User: A site built from strands, helices and loops presents backbone groups, greasy side chains and charges. How does a minibinder repay the cost of stripping water from them? The target is a beta-lactamase superfamily domain-containing protein from Paenibacillus tianmuensis.

Target sequence: MQVTILGYWGGYPSAGGATAGYLVTTDEGQILLDCGSGVMSRLPYHTSVERLSGVILSHLHHDHMADIGILQYAAVGALRTNRMSERLKLFAPEEPSDMLVKLHGPHSDITPIRPDLKVRLAGADIEFVPVEHTISCFAVKSRTKARSSSIRAIPRIANR

Starting binder: SKLRDEIIIDEPGVTEEEALRALPGILRKLSGFLGDDDDDTDIYVETERKNGRSRVIITIERN

Here is the predicted structure of the unmutated complex.
């Protein structure tokens, strides 16, 4: 399994940085975890919206969702040009409801996250664990058979 | 048999030192995908330059 960190800053980034976004790649597909500020400037180096099996927003703070509207515009484009035949599968907490309602549109199928929700994405069985936060927030659990992969690179230093 | 996972940090100008400082927070957020760590976990860090971009690759190997 490979995870591409598109952004790891909390709240707001340093210059050139991005807030939360994690692209999980399995043998069967790809899952985007969070879509924060700057994530959409980096995601196209690695994949396209039509290749995402699903998008999971852990919670609806700006630093975890700031670029989601731009990803949804990319989904409109992909649907209109037949690169994508189904709406974007989007998983998000129900609260705050005023933030959730802004995610609706013809580009996305939104499934509310609840503690007992189980879904299968990209060959992984996904579960959601509530965590303490100022708004509704979920940790993501996955059960999949991990596959070892190695990137052939010119090694410089191995830290142990 | 060993399990190997890769974390690719796609941040312009990121150093291996900066990537390693961010790693504990990344692992906490990804614990459901990457499993639990223990004393049998090896971590390797390398920098890859491709198409004029630098990326830091962290390989996690569990024994």
């Amino acid at each position: 399994m490979q995870v591409t960190i598109l952004g790891y800053w909390g709240g707001y980034p340093s210059a050139g940085g991005a807030t939360a976004g994690y692209l999980v790649t399995t043998d069967e597909g790809q899952i985007l975890l969070d879509c924060g500020s700057g994530v959409m400037s980096r995601l196209p180096y690695h994949t396209s919206v039509e290749r995402l099996s699903g998008v999971i927003l852990s919670h609806l703070h700006h630093d975890h969702m700031a670029d989601i509207g731009i990803l949804q515009y990319a989904a409109v484009g992909a649907l209109r040009t037949n690169r994508m035949s189904e709406r974007l599968k989007l998983f998000a907490p129900e609260e705050p409801s005023d933030m959730l309602v802004k995610l609706h549109g013809p580009h996305s199928d939104i499934t509310p996250i609840r503690p007992d929700l189980k879904v299968r994405l990209a060959g992984a069985d996904i579960e959601f664990v509530p965590v303490e936060h100022t708004i509704s927030c979920f940790a993501v659990k996955s059960r999949t058979k991990a596959r070892s992969s190695s990137i052939r690179a010119i090694p410089r230093i191995a830290n142990r | 048999s060993k399990l190997r996972d890769e974390i690719i940090i796609d941040e312009p100008g990121v150093t291996e030192e900066e990537a390693l400082r961010a790693l504990p927070g990344i692992l906490r957020k990804l614990s459901g995908f990457l499993g639990d760590d223990d004393d049998d976990t090896d971590i390797y860090v390398e920098t890859e330059r491709k198409n004029g971009r630098s990326r830091v690759i962290i390989t996690i190997e569990r024994n």

Model: It needs partners for buried polar groups and a close fit against nonpolar ones. Every structure and binding effect here is computed, not measured.

User: What do Phe33→Ser and Glu46→Tyr do in the binder?

Model: The modelled interface deteriorates, and no reliable pose emerges. Phe33 starts among the target's Met1, Val24, Leu33, Ile126, Val140 and Ser142, while Glu46 has no steady partner. Small, polar serine probably cannot fill that greasy pocket, though the mutations are not separated.

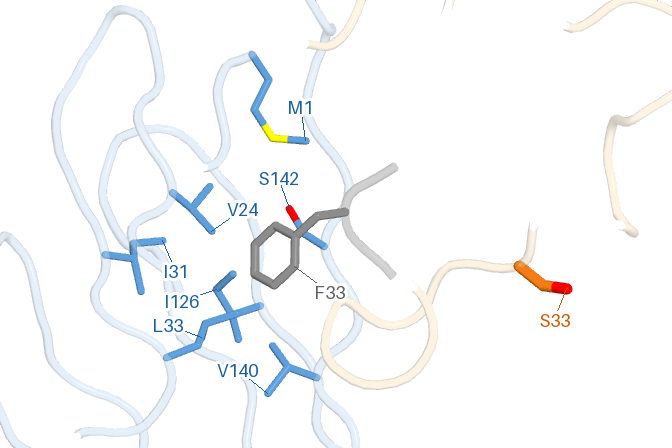
Phe33→Ser, laid onto the earlier pose near target Val24, Leu33, Ile126 and Val140, with the old side chain gray, the new orange and target residues blue. Each close-up shows one of several predicted models, with close polar atoms joined by dashes; the text counts only contacts that most of the models share.

User: And Ile8→Lys with Asp10→Asn?

Model: Again the modelled interface deteriorates, leaving the pose uncertain. Ile8, in the binder's first strand, pairs its backbone with target Val3 and Ile5 and touches Gln2 and Thr4. Asp10 hydrogen-bonds to target Ile5, Arg42 and His46. Adding positive charge or removing negative charge near that arginine may be unfavorable.

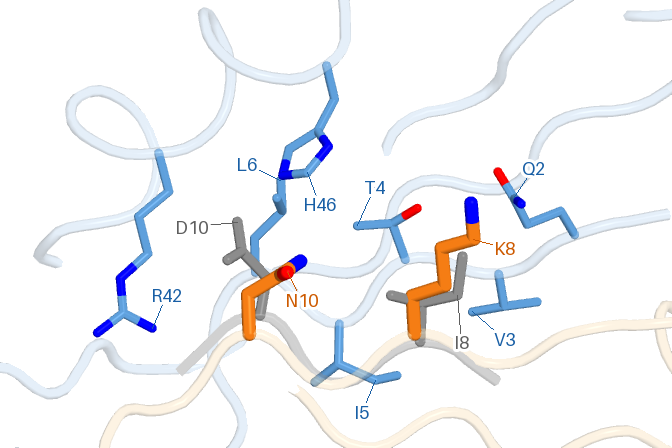
Ile8→Lys and Asp10→Asn, with target Gln2 to Leu6, Arg42 and His46.

User: What about Ile9→Asn alone?

Model: It makes the modelled interface deteriorate, with no dependable pose. Ile9 lies against target Ile5 and Tyr8, and a polar amide is probably a poor partner for those surfaces.

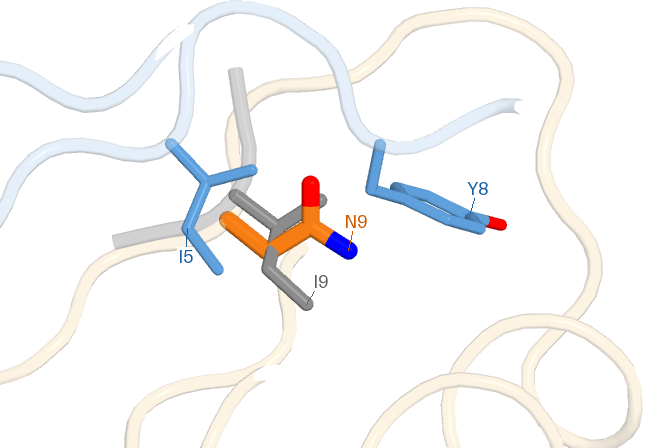
Ile9→Asn, with target Ile5 and Tyr8.

User: How do Glu16→Tyr and Val45→Leu fare?

Model: The modelled interface deteriorates. Both originals only graze the target. Tyr16 reaches target Pro155 and Leu45 makes a backbone bond with Arg156, but the binder shifts, losing contacts including Ile8 with target Thr4 and Asp10's backbone bond to Arg42. The gains apparently do not cover the losses.

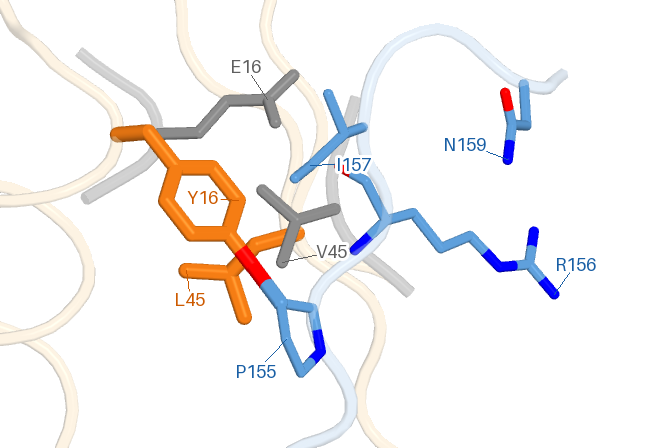
Val45→Leu and Glu16→Tyr, with target Pro155, Arg156, Ile157 and Asn159.

User: Leu34→Gln with Glu48→Ile?

Model: Here the modelled interface deteriorates sharply, and the pose cannot be trusted. Leu34, in a loop, rests against target Met1, whereas Glu48 has no regular partner. Losing that nonpolar contact is a plausible cause, though either mutation could contribute.

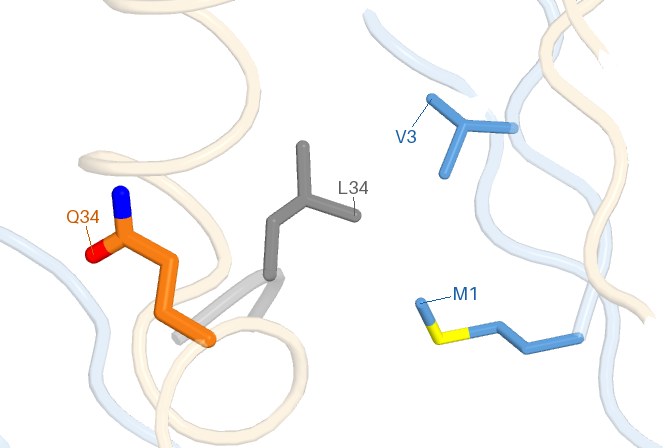
Leu34→Gln, with target Met1 and Val3.

User: What comes of Leu3→Glu and Arg53→Lys?

Model: The modelled interface is essentially unchanged. Binder position 3 has no lasting contact either way, and Lys53 only brushes target Tyr45, which arginine lies against. That contact seems dispensable.

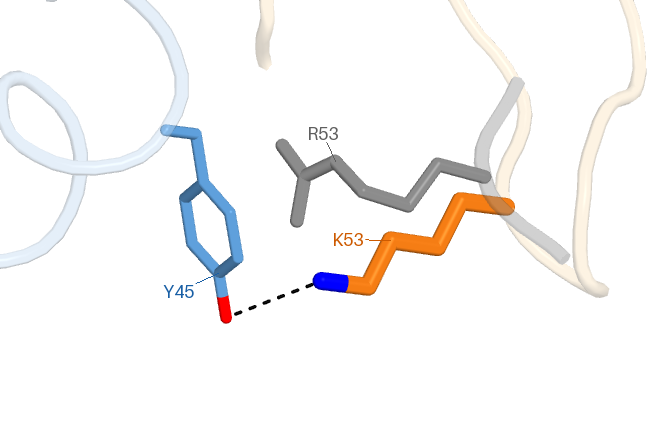
Arg53→Lys, with target Tyr45.

User: And Glu6→Pro?

Model: The modelled interface deteriorates, with no credible pose. Glu6 forms backbone hydrogen bonds with target Met1 and Val3 and also bonds to Gln2. Proline lacks the backbone NH, so it probably disrupts the strand pairing.

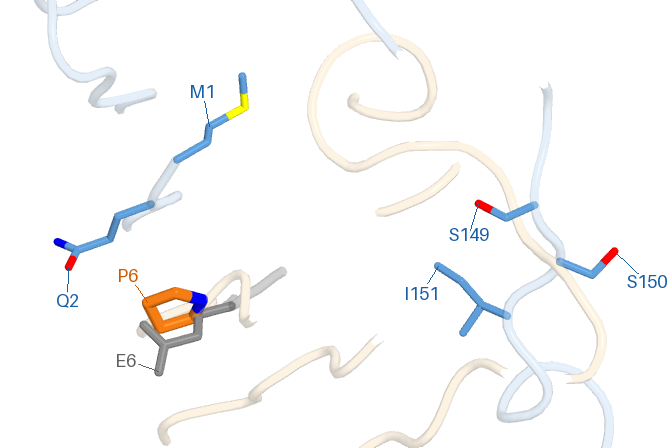
Glu6→Pro, with target Met1, Gln2 and Ser149 to Ile151.

User: What happens with Leu3→Lys and Leu30→Ala?

Model: Together they make the modelled interface deteriorate. Binder position 3 still has no steady partner. Leu30, on the helix, spans target Val3 and Tyr22, but alanine reaches only Val3, and the pose shifts. The shorter side chain likely leaves a gap.

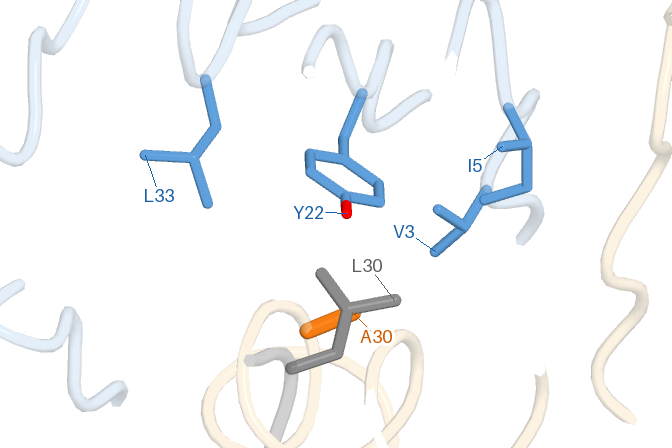
Leu30→Ala, with target Val3, Ile5, Tyr22 and Leu33.

User: And Leu30→Ile with Leu34→Met?

Model: The modelled interface holds steady despite a shift in pose. Ile30 keeps target Val3 and Tyr22, and Met34 keeps Met1, suggesting that comparable nonpolar bulk suffices. The starting binder remains the best design so far.

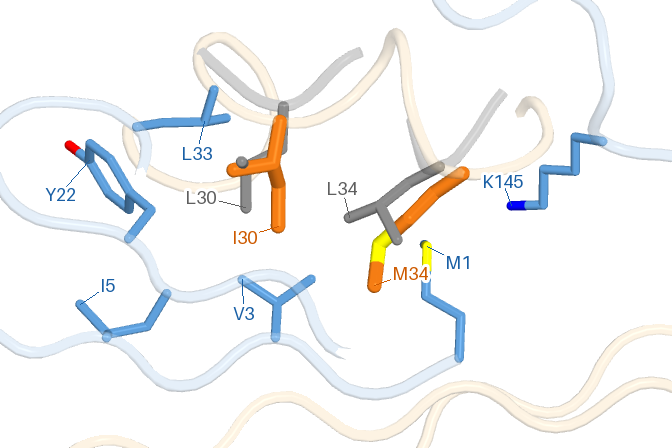
Leu30→Ile and Leu34→Met, with target Met1, Val3 and Tyr22.

User: What does Arg55→Leu do?

Model: The modelled interface improves greatly. Arg55, in the third strand, hardly meets target His46, whereas leucine settles against it. The pose shifts, and binder Asp37 reaches target Ile151. Leucine probably covers the ring without the cost of burying a charge. This becomes the best design so far.

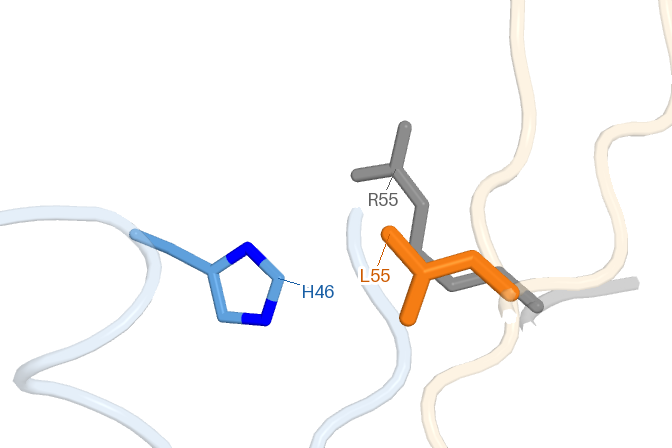
Arg55→Leu, with target His46.

User: On that background, Ala22→Leu and Arg62→Tyr?

Model: The modelled interface improves, and both are carried forward. In the shifted pose, the helix's Ala22 has no steady contact, but the longer leucine reaches target Tyr8. Binder position 62 has no stable partner before or after, so Leu22 is the likelier contributor, though it is not isolated.

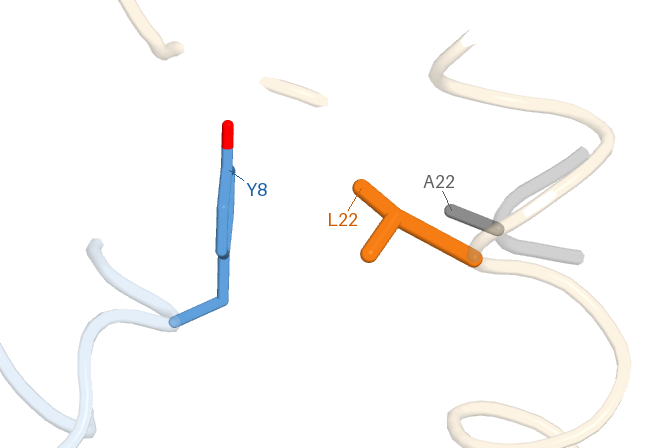
Ala22→Leu, with target Tyr8.

User: How about Glu6→Met and Tyr44→Phe?

Model: They leave the modelled interface much as it is, and are not kept. Met6 loses the hydrogen bond to target Gln2 but retains the backbone pairing with Met1 and Val3. Phe44 touches target Ala158 as tyrosine does. Beside the proline result, this suggests position 6 matters mainly for its backbone.

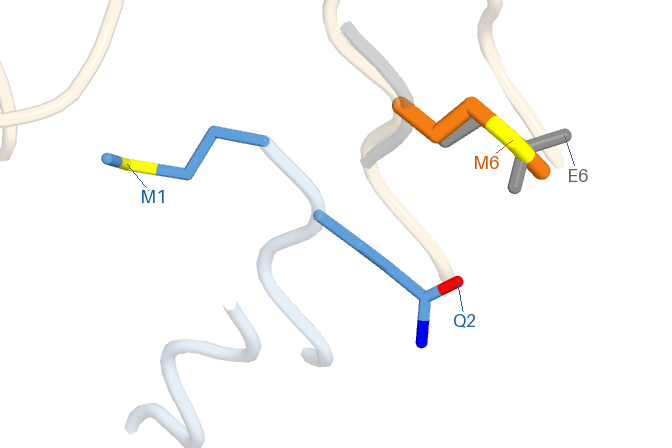
Glu6→Met, with target Met1 and Gln2.

User: Ile7→Val with Asp37→Ala?

Model: With this pair the modelled interface improves, giving a new best design so far. Val7 keeps isoleucine's contact with target Ile5. Asp37 only skims target Arg152, while alanine nestles against Pro155. Binder Asp36 gains a salt bridge to Arg152, and binder Thr41 a backbone bond to Arg156. A small, uncharged residue may let the loop settle, though the credit cannot be divided.

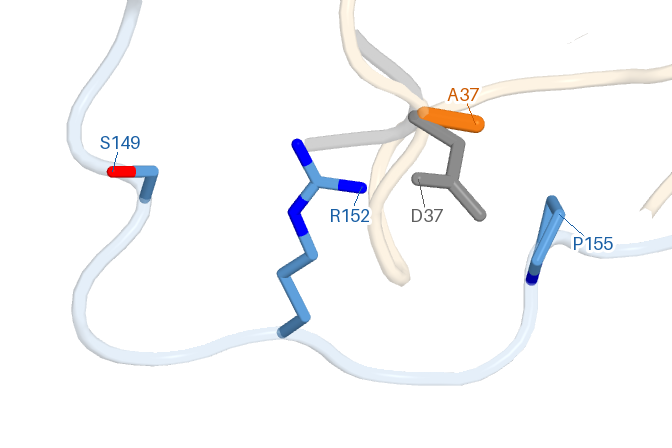
Asp37→Ala, with target Ser149, Arg152 and Pro155.

User: What about Asp38→Ser and Ile43→Leu?

Model: No real change appears in the modelled interface, so neither is retained. Binder position 38 stays marginal. Leu43 loses target Ile157 but keeps Pro155 and the backbone bonds to Arg156 and Ala158, which may be what counts in this second strand.

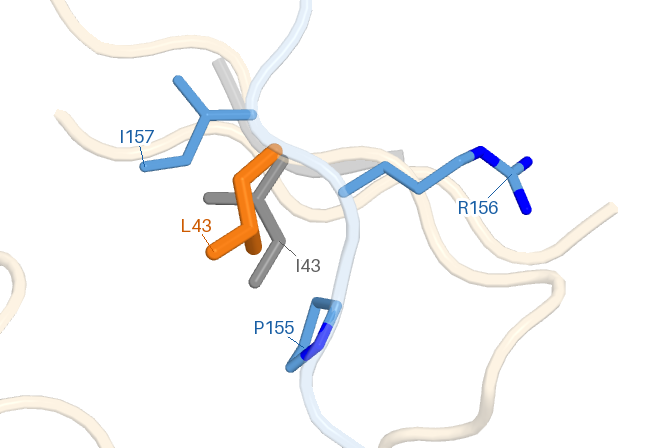
Ile43→Leu, with target Pro155, Arg156 and Ile157.

User: And Gly32→Trp?

Model: The modelled interface deteriorates. Glycine just grazes target Ser142, while tryptophan lies against Val140 and Lys141. However, binder Arg4 loses its backbone bond to target Met1, and Ala37 leaves Pro155. The loop may need glycine's small size or flexibility.

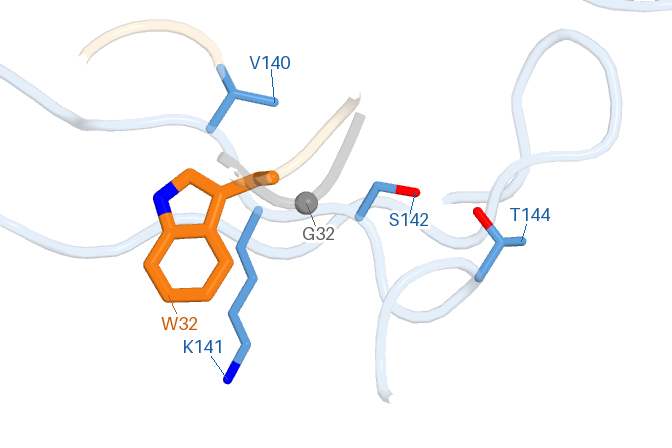
Gly32→Trp, with target Val140, Lys141, Ser142 and Thr144.

User: How do Ile26→Leu and Asp40→Leu compare?

Model: The modelled interface stays about level, and both are set aside. Leu26 preserves the helix's contact with target Ile5, while Leu40 gives up aspartate's faint touch on Arg156. Binder Asp36's salt bridge also goes, so it seems inessential.

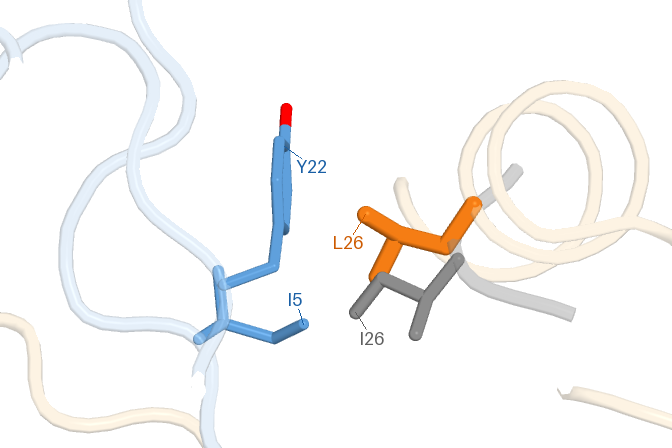
Ile26→Leu, with target Ile5 and Tyr22.

User: Asn51→Asp?

Model: It makes little difference to the modelled interface and is not adopted. Both similarly shaped loop residues lean on target Tyr45. Binder Arg53 no longer sits near the like-charged target Arg42, without evident benefit.

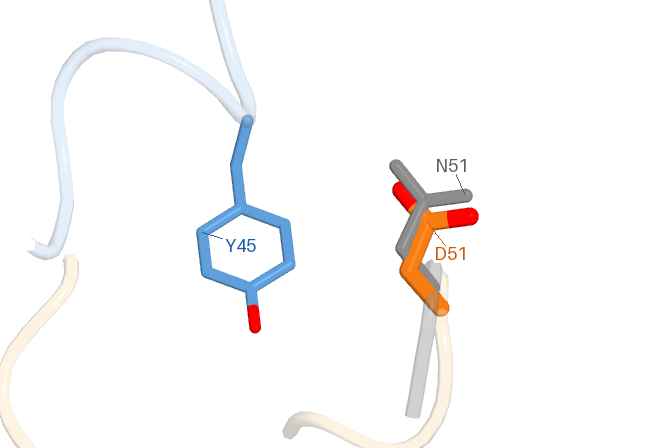
Asn51→Asp, with target Tyr45.

User: What follows from Asp5→Glu and Phe33→Gly?

Model: The modelled interface deteriorates severely. Glu5 loses aspartate's hydrogen bond to the backbone of target Met1. Gly33 makes none of phenylalanine's pocket contacts, and binder Lys29 leaves target Tyr22. As with serine, an emptied pocket is the likely cause, though again a second mutation is present.

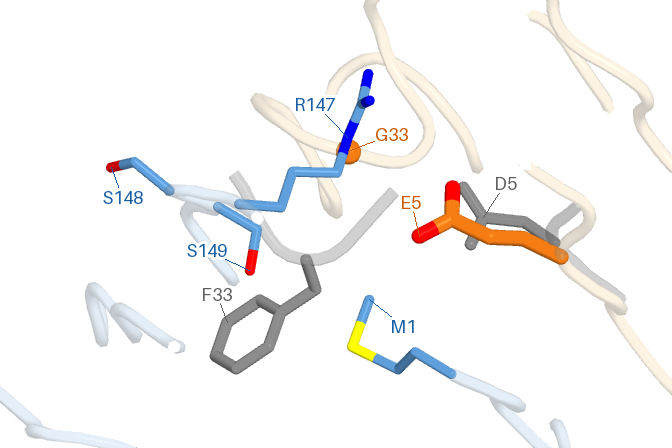
Phe33→Gly and Asp5→Glu, with the old binder laid onto the new pose, near target Met1 and Arg147 to Ser149.

User: And Leu34→Asn?

Model: On its own, it makes the modelled interface deteriorate markedly. In the best design so far, Leu34 touches target Val3, but asparagine only brushes Met1 and Arg147. New bonds to Arg147 appear while contacts with target Arg152 and Pro155 vanish. With methionine tolerated and the glutamine design faring badly, this position appears to need a nonpolar side chain.

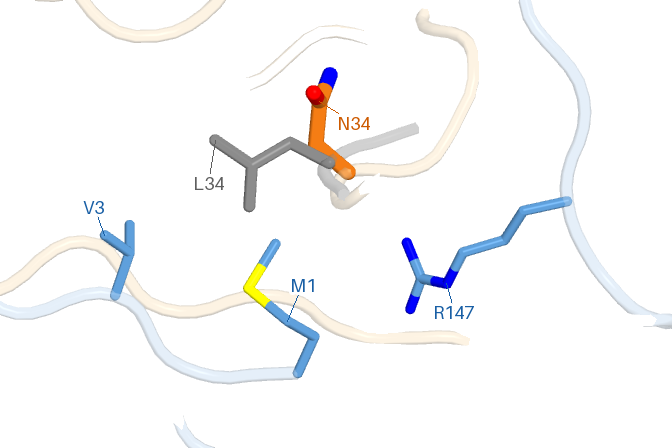
Leu34→Asn, with target Met1, Val3 and Arg147.

User: Which design is best overall?

Model: The one carrying Ile7→Val, Ala22→Leu, Asp37→Ala, Arg55→Leu and Arg62→Tyr. Its modelled interface improves greatly on the start and is predicted with confidence.

Final binder: SKLRDEVIIDEPGVTEEEALRLLPGILRKLSGFLGDADDDTDIYVETERKNGRSLVIITIEYN

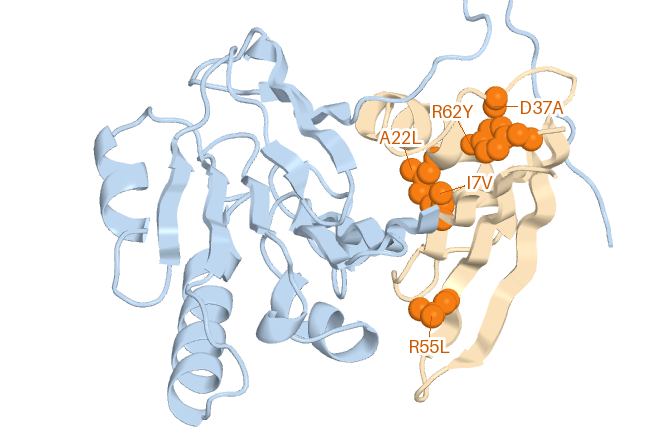
The final complex, with the target pale blue, the binder pale orange and side chains that differ from the start as orange spheres.

User: So what does this target want?

Model: The predictions favor backbone pairing along two stretches: binder residues 4 to 10 with target Met1 to Ile5, and binder Thr41 and Ile43 with target Arg156 and Ala158.

Around these, they favor nonpolar side chains: Phe33 in the pocket, leucine or methionine at 34, leucine or isoleucine at 26 and 30, Ile9 against target Ile5, and Leu55 against target His46. Leu22 beside target Tyr8, Ala37 beside target Pro155, and keeping Ile8 and Asp10 have support only from paired mutations.

They argue against proline at binder position 6, tryptophan at 32, polar amides at 9 or 34, and probably any large loss of bulk at 30 or 33.